# Changing a minibinder against Serratia enterobactin synthase component D

The target is enterobactin synthase component D from Serratia, possibly just one domain of it.

Target sequence: MRRGAGDPRRRRRLDVETQMPAQRAEQLWSGIVNPAEQAWLRQQPLPFSLALTLTFSAKESLFKALYPQVRRYFDFLDAHIVALDPQAQTFTLALLQDLTPQCPAGRRFNGRFTLDGDNVTTFIFF

Starting binder sequence: MKEELLIELLAGIAHFFESFKKLKKMLRNAGGEGDEEELKQFVELLAIRMRAMFKQVFRELEEEEWEEEEEEEQ

Here is the predicted structure of the unmutated complex.
């Protein structure tokens, strides 16, 4: 069979317990996305609660990926989701702030997601 | 493998603890109803993050045990 076909990114999971219920998504969205992102997510071919949960999980994956380099607090609103493709199961985040010289505003990070029942898992690689 | 998991967990934990610094600032500045709602929202998001972090730790430990059993069965 295939040798060396190992998965280079075993940290591709961020366990968000379940989709946020619609009520909870309406209470929490402004702490996760800015108003432009919120409007954009509502236009995606996904329920808003699912799209928001996915974005939350994606930003959590970004925090884990970048914190060793950044080494200080940065918030959900310091990045925004700029692409979401439910068929390819991919997303792209971009920074809204300069965090380090290597992570300037506008830098993009690509990721993938999976949906398993009510669970959303995201993975970022760079 | 264990090192990589530890580094990931430490990075997540460290970022999570930075959020407590923000929480402390919000508590010192709290004074109005708008501030109270913002604080509740922030705390709810922290709780969701904390539960996800613990779930990931337990899940990674279970996967490590299953990997060991798989190797022994071969």
């Amino acid at each position: 069979m295939r040798r060396g076909a190992g998965d280079p990114r075993r940290r591709r999971r961020l366990d968000v317990e379940t989709q946020m219920p619609a009520q909870r998504a309406e209470q929490l969205w402004s702490g996760i996305v800015n108003p432009a992102e919120q409007a954009w997510l509502r236009q995606q071919p996904l329920p808003f609660s699912l799209a928001l949960t996915l974005t939350f999980s994606a930003k959590e994956s970004l925090f884990k990926a970048l914190y060793p380099q950044v080494r200080r607090y940065f918030d959900f609103l310091d990045a925004h989701i700029v692409a979401l493709d439910p068929q390819a199961q991919t997303f792209t985040l971009a920074l809204l702030q300069d965090l380090t010289p290597q992570c300037p505003a506008g830098r993009r990070f690509n990721g993938r997601f999976t949906l398993d029942g009510d669970n959303v898992t995201t993975f970022i690689f760079f | 493998m264990k090192e990589e998991l530890l580094i990931e967990l430490l990075a997540g934990i460290a970022h999570f603890f930075e959020s407590f610094k923000k929480l402390k600032k919000m508590l010192r500045n709290a004074g109005g109803e708008g501030d109270e709602e913002e604080l509740k929202q922030f705390v709810e998001l922290l709780a969701i993050r904390m539960r996800a972090m613990f779930k990931q730790v337990f899940r990674e430990l279970e996967e490590e045990e299953w990997e060991e059993e798989e190797e022994e069965e071969q």

Every structure and change in binding described here is a prediction, not a measurement.

## Candidate 1

The substitution is K to T at position 55, in the binder's second helix, where the lysine only grazes target E17 and N119. It is predicted to be tolerated, with binding about level, and the starting design remains the current lead. The shorter threonine has no lasting target contact, so the lysine probably contributes little.

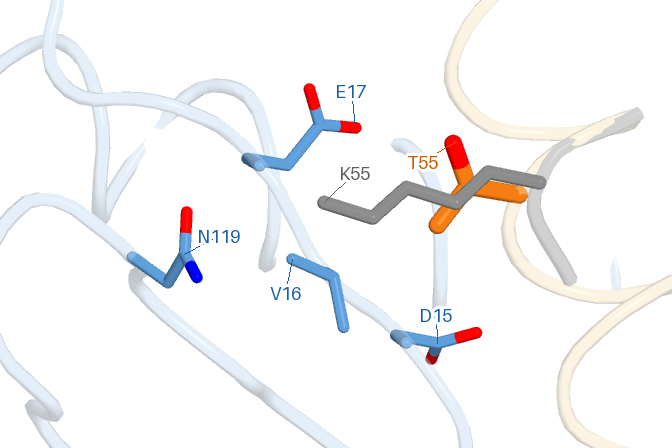
K to T at binder position 55 near target D15, V16, E17 and N119, with the old side chain gray, the new one orange and target residues blue. Throughout, dashed lines are the polar contacts of just the one model drawn; only those that persist from model to model count as bonds in the text.

## Candidate 2

Next comes I to L at position 7, in the first helix, where the isoleucine has no persistent target partner. Computed binding hardly moves, and the current lead stays. Leucine just brushes target R12, and an exchange between hydrophobic side chains of equal size seems to matter little here.

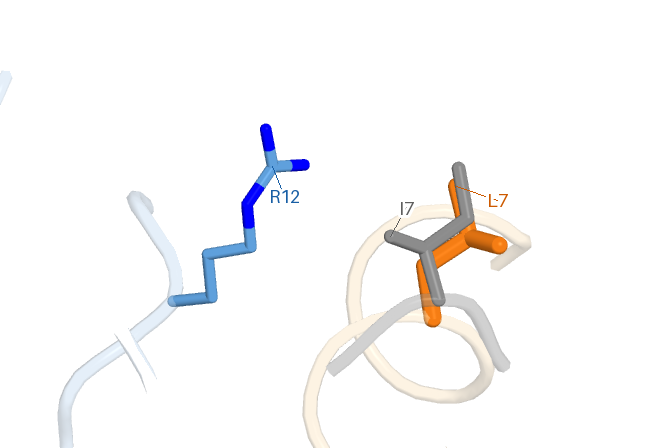
I to L at binder position 7, with target R12.

## Candidate 3

The first helix takes two substitutions, H to I at position 15 and E to A at position 18. The histidine lies against target F63, Y67 and F74 and hydrogen bonds to the F74 backbone. The glutamate rests against target Y67 and Y73 and hydrogen bonds to Y67.

This candidate is a better predicted binder and becomes the current lead. Binder I15 contacts target F63, and binder A18 contacts target Y73. The pose shifts: binder E3 gains a salt bridge to target R13, and binder I7 meets target R13 and P68. Meanwhile binder A11, K22 and Q56 lose contacts with target P68, Y73 and K64, respectively. Compact nonpolar side chains may suit this aromatic surface better than polar ones, though neither substitution can be credited separately.

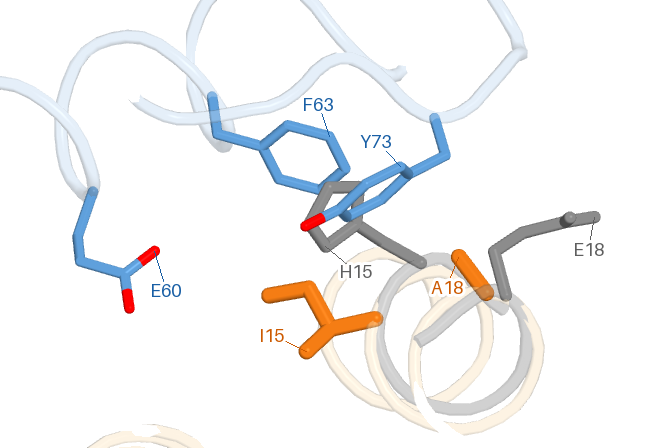
H to I at binder position 15 and E to A at position 18, with target E60, F63 and Y73 and the old binder laid onto the new pose.

## Candidate 4

This candidate combines L to Y at position 10, in the first helix, with Q to W at position 41, in the second. The leucine lightly touches target Y67. The glutamine lies against target L28 and hydrogen bonds to S30 and the Q27 backbone.

Computed binding goes down sharply, and the pair is dropped. The complex cannot be modelled reliably, so the new contacts are unknown. Either ring might crowd the interface, and tryptophan is unlikely to reproduce the glutamine's hydrogen bonds, but the blame cannot be divided.

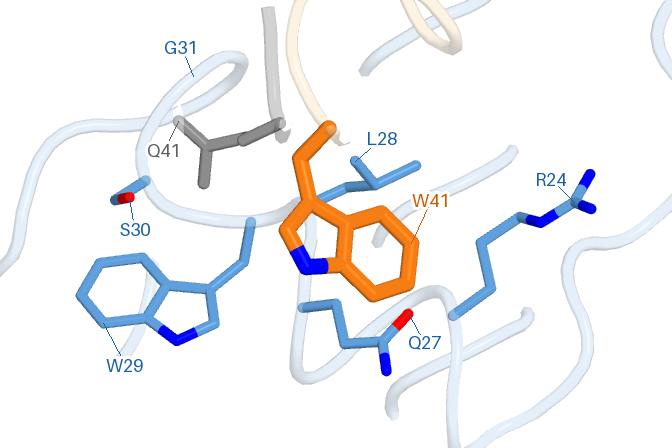
Q to W at binder position 41, laid onto the earlier design's pose, with target R24, Q27, L28, W29, S30 and G31.

## Candidate 5

The substitution is R to Y at position 49, in the second helix. The arginine lies against target F56, E60 and F76, forms a salt bridge with E60 and hydrogen bonds to Y73. The change is predicted to be severely damaging and is set aside. No trustworthy pose emerges. Tyrosine could in principle suit the aromatic neighbors, but it has no positive charge to offer target E60.

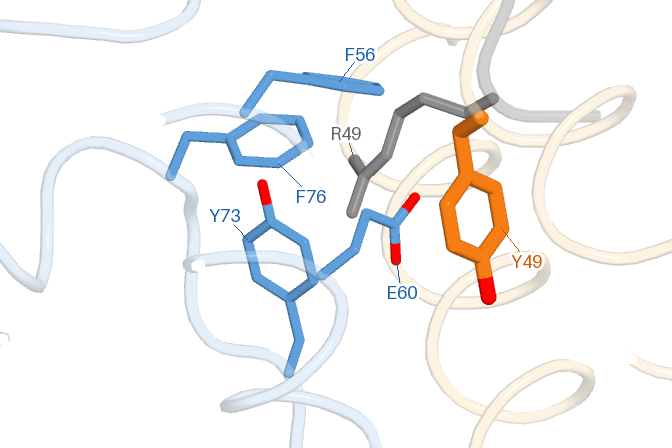
R to Y at binder position 49, with target F56, E60, Y73 and F76.

## Candidate 6

Here the change is S to W at position 19, a first-helix site with no regular target contact. The candidate is a much poorer predicted binder and is not kept. Its placement is uncertain, and no lost serine contact explains the result. The large ring may simply not fit where a small side chain did.

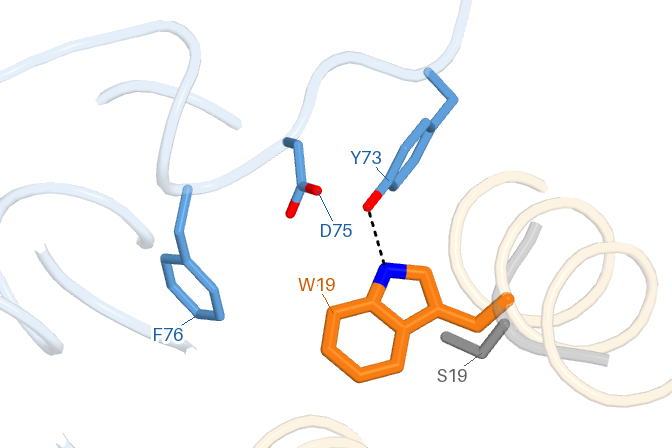
S to W at binder position 19, with target Y73, D75 and F76.

## Candidate 7

The substitution is E to D at position 8, in the first helix, where the glutamate lies along target K64 and forms a salt bridge with it. Computed binding goes down, so the current lead keeps its glutamate. Aspartate only skims target K64. The binder also loses the salt bridge from its E3 to target R13 and the contact from its A14 to target F63. The charge is unchanged, which suggests that reach matters too: aspartate is one methylene shorter.

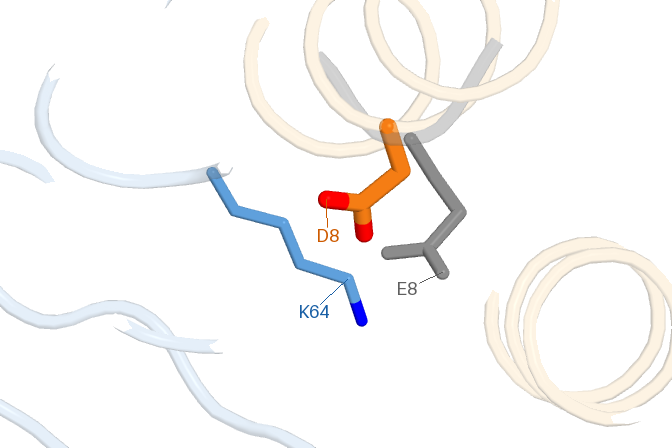
E to D at binder position 8, with target K64.

## Candidate 8

This candidate has A to E at position 11, where the first-helix alanine sits against target F63. The substitution is predicted to be highly damaging and is discarded. No dependable binding arrangement is found. A longer, charged side chain would plausibly be hard to accommodate against an aromatic ring, where it would shed water without an obvious compensating partner.

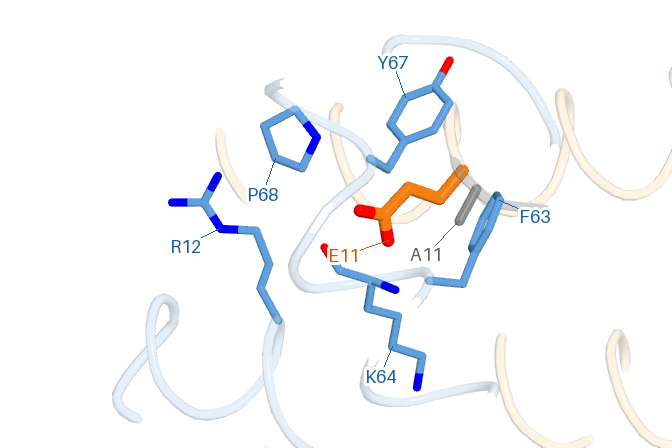
A to E at binder position 11, with target R12, F63, K64, Y67 and P68.

## Candidate 9

In the second helix, the change is E to I at position 44. The glutamate makes only glancing contact with target Q27 and L28. The substitution is predicted to be advantageous and joins the current lead. Isoleucine settles against target R24 and L28. Its branched hydrocarbon probably complements the leucine and the nonpolar stem of the arginine better than a carboxylate does.

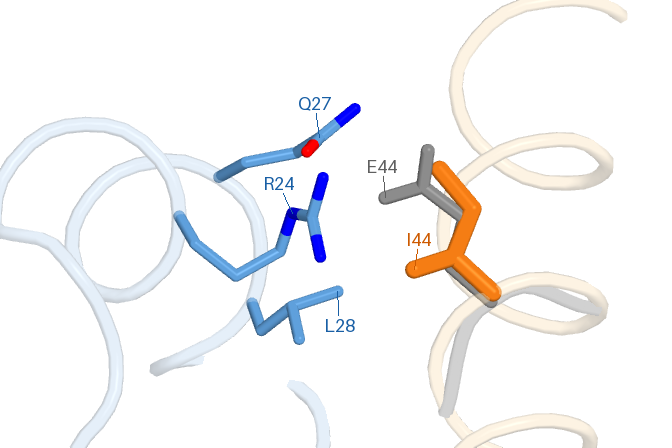
E to I at binder position 44, with target R24, Q27 and L28.

## Candidate 10

The substitution is R to P at position 49. The arginine contacts target F56 and F76, pairs with E60 and hydrogen bonds to Y73. Computed binding goes down steeply, and the arginine stays. The model gives no credible pose. Like tyrosine, proline gives up the salt bridge, and it may also distort the second helix because it lacks a backbone amide hydrogen.

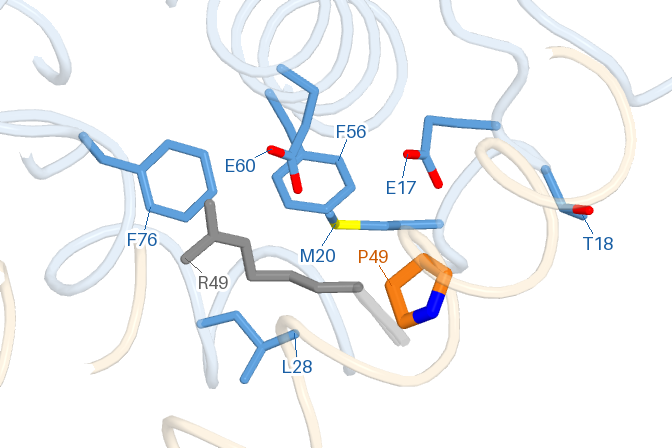
R to P at binder position 49, laid onto the earlier design's pose, with target E17, T18, M20, L28, F56, E60 and F76.

## Candidate 11

Next is A to V at position 52, where the second-helix alanine just reaches target V16 and E17. This is a far poorer predicted binder, and it is not carried forward. Valine makes firmer contact with target E17, but binder E3 loses its salt bridge to target R13 and binder A14 loses touch with target F63. The extra bulk may nudge the binder enough to loosen distant contacts.

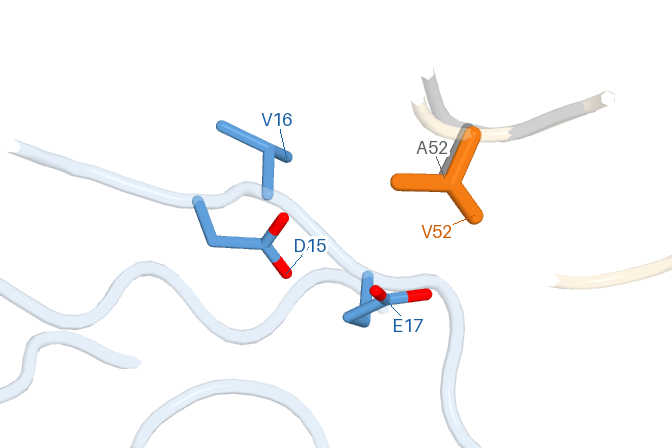
A to V at binder position 52, with target D15, V16 and E17.

## Candidate 12

The substitution is Q to N at position 41. The glutamine touches target L28 and hydrogen bonds to S30 and the Q27 backbone. Computed binding goes up, making this candidate the current lead. Asparagine gives up the bond to target S30 but keeps the L28 contact and the backbone bond, and it now also lies against Q27 and hydrogen bonds to its side chain. The shorter amide appears to fit this part of the target helix more closely.

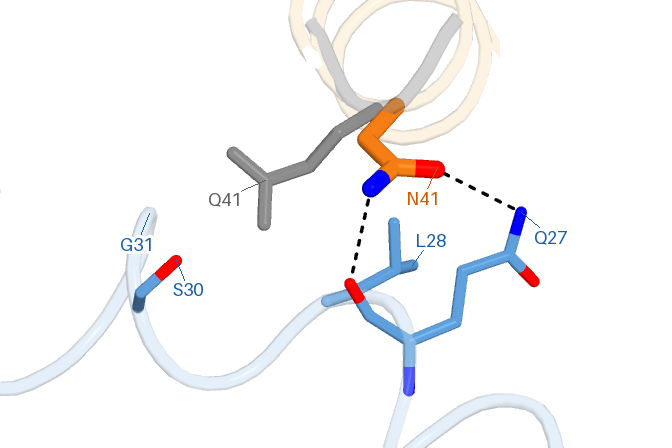
Q to N at binder position 41, with target Q27, L28, S30 and G31.

## Candidate 13

This candidate carries E to Y at position 8, replacing the glutamate that leans on target K64 and pairs with its charge. The substitution is predicted to be very damaging, and the current lead is unchanged.

Tyrosine contacts target R12 and K64 and hydrogen bonds to the backbone of R11 and R12. The pose moves, bringing binder E4 into a salt bridge with target R12, binder A11 against target Y67 and binder E63 against target R11. However, binder E3 loses its salt bridges to target R11 and R13, and binder I7 leaves R13. The new contacts apparently cannot make up for the lost charge pairs.

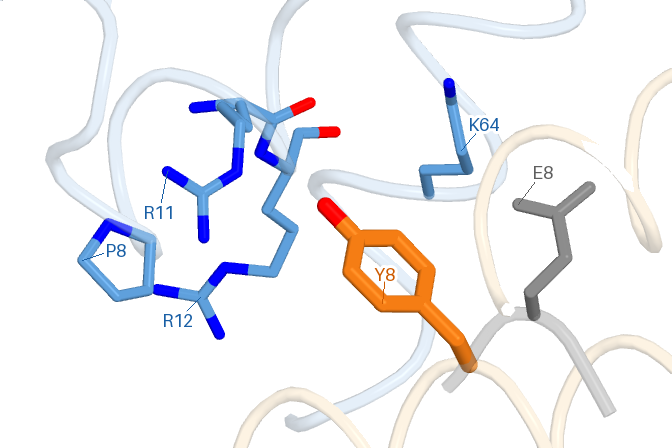
E to Y at binder position 8, with target P8, R11, R12 and K64.

## Candidate 14

Here E to Y at position 8 is combined with K to R at position 40, in the second helix. The glutamate is the salt-bridge partner of target K64, while the lysine only brushes target Q27.

Computed binding goes down heavily, and neither substitution is kept. Binder Y8 touches target K64 and hydrogen bonds to the R12 backbone, binder R40 finds no stable partner, and binder E3 loses its salt bridge to target R11. Since the tyrosine alone causes a large predicted loss, it is the likely cause here.

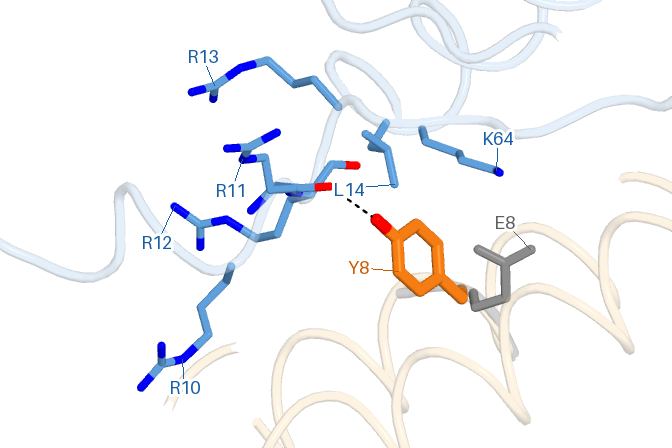
E to Y at binder position 8, with target R10, R11, R12, R13, L14 and K64.

## Candidate 15

The second helix takes R to Y at position 49 and Q to D at position 56. The arginine engages target F56, E60, Y73 and F76, while the glutamine grazes target L14 and V16. The pair is predicted to be strongly damaging and is dropped. The binder cannot be placed with confidence. Losing the arginine could account for this, so little is learned about the aspartate.

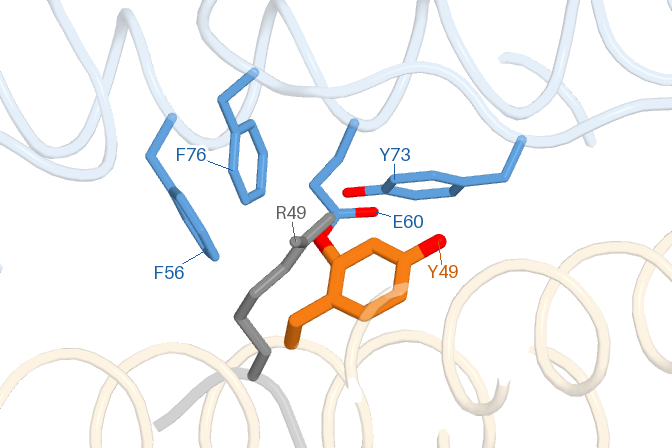
R to Y at binder position 49, with target F56, E60, Y73 and F76.

## Candidate 16

Now R to Y at position 49 is made alone, on a lead that has gained I44 and N41 since candidate 5. The arginine still lies against target F56 and F76 and makes its polar links to E60 and Y73. The candidate is a much poorer predicted binder, and the current lead stands. Again no reliable pose is found, suggesting that gains elsewhere on the helix do not lessen the need for this arginine.

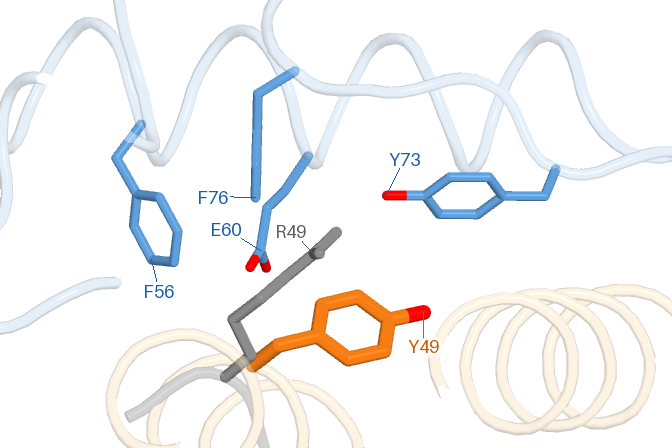
R to Y at binder position 49, shown beside target F56, E60, Y73 and F76.

## Candidate 17

The substitution is K to R at position 55, where the lysine now faintly touches target T18. Computed binding is essentially unchanged, and the lysine is retained. Arginine adds a hydrogen bond to target T18, but a bond at the edge of an interface may do little more than replace one to water. With lysine, threonine and arginine faring alike, this position looks permissive.

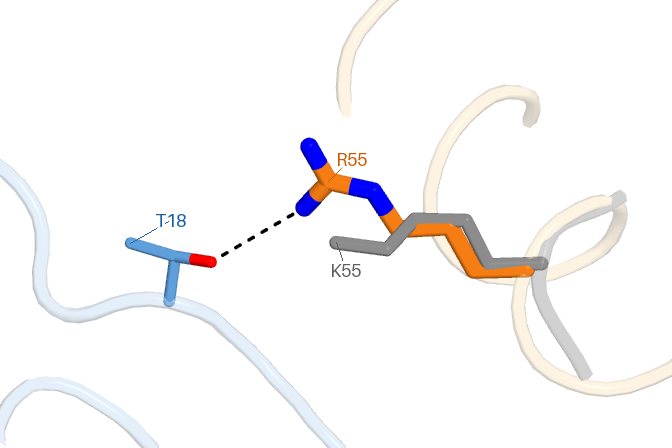
K to R at binder position 55, with target T18.

## Candidate 18

This candidate has L to E at position 10, where the leucine rests against target Y67. The substitution is predicted to be tolerated but brings no clear gain, so it is not adopted. Glutamate forms a salt bridge with target R71. Elsewhere, binder E3 loses its salt bridge to target R11, and binder I7 and N41 no longer lie against target K64 and Q27, respectively. The gain and the losses may roughly cancel.

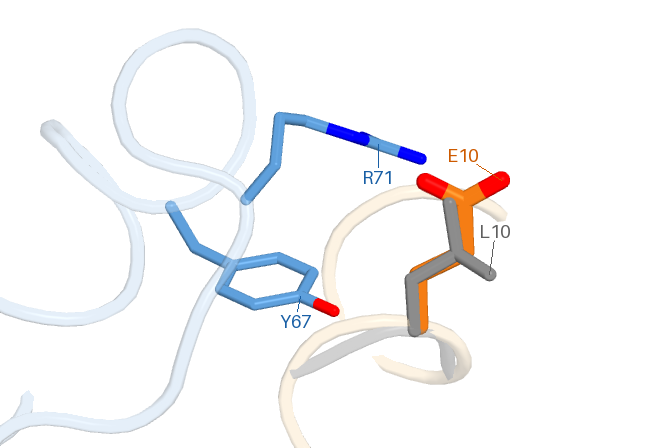
L to E at binder position 10, with target Y67 and R71.

## The resulting design

The best design is candidate 12, a far better predicted binder than the start, with a confidently modelled interface. It carries H to I at position 15, E to A at position 18, Q to N at position 41 and E to I at position 44.

Final binder sequence: MKEELLIELLAGIAIFFASFKKLKKMLRNAGGEGDEEELKNFVILLAIRMRAMFKQVFRELEEEEWEEEEEEEQ

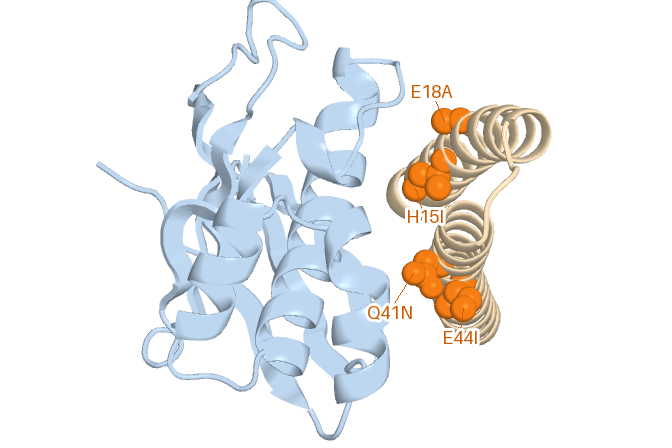
The whole final complex, with the target pale blue, the binder pale orange and side chains that differ from the start as orange spheres.

## What this target wants from a binder

Along the first helix, the predictions favor compact nonpolar side chains against target F63, Y67 and Y73. Binder A11, A14, I15 and A18 supply these, although I15 and A18 were only tested together. Nearby, the predictions favor an acid long enough to reach target K64, supplied by binder E8. Binder E3 pairs with target R11 and R13; it was never substituted, but several poorer predicted binders lose one or both of those bridges.

On the second helix, the predictions favor keeping binder R49, which combines a salt bridge to target E60 with contacts to the surrounding aromatic rings. They also favor a short amide at position 41 to hydrogen bond with target Q27, and a hydrophobic side chain at position 44 against target R24 and L28. Binder L45 and I48, both untested, extend the nonpolar surface to target F56.

The predictions argue against shortening or neutralizing binder E8, replacing binder R49, placing a long acid at position 11 or adding bulk at positions 19 and 52. Binder positions 7, 10 and 55 each accept some change, but new polar contacts at 10 and 55 bring no clear predicted gain. A new contact appears most useful when the rest of the interface stays in place.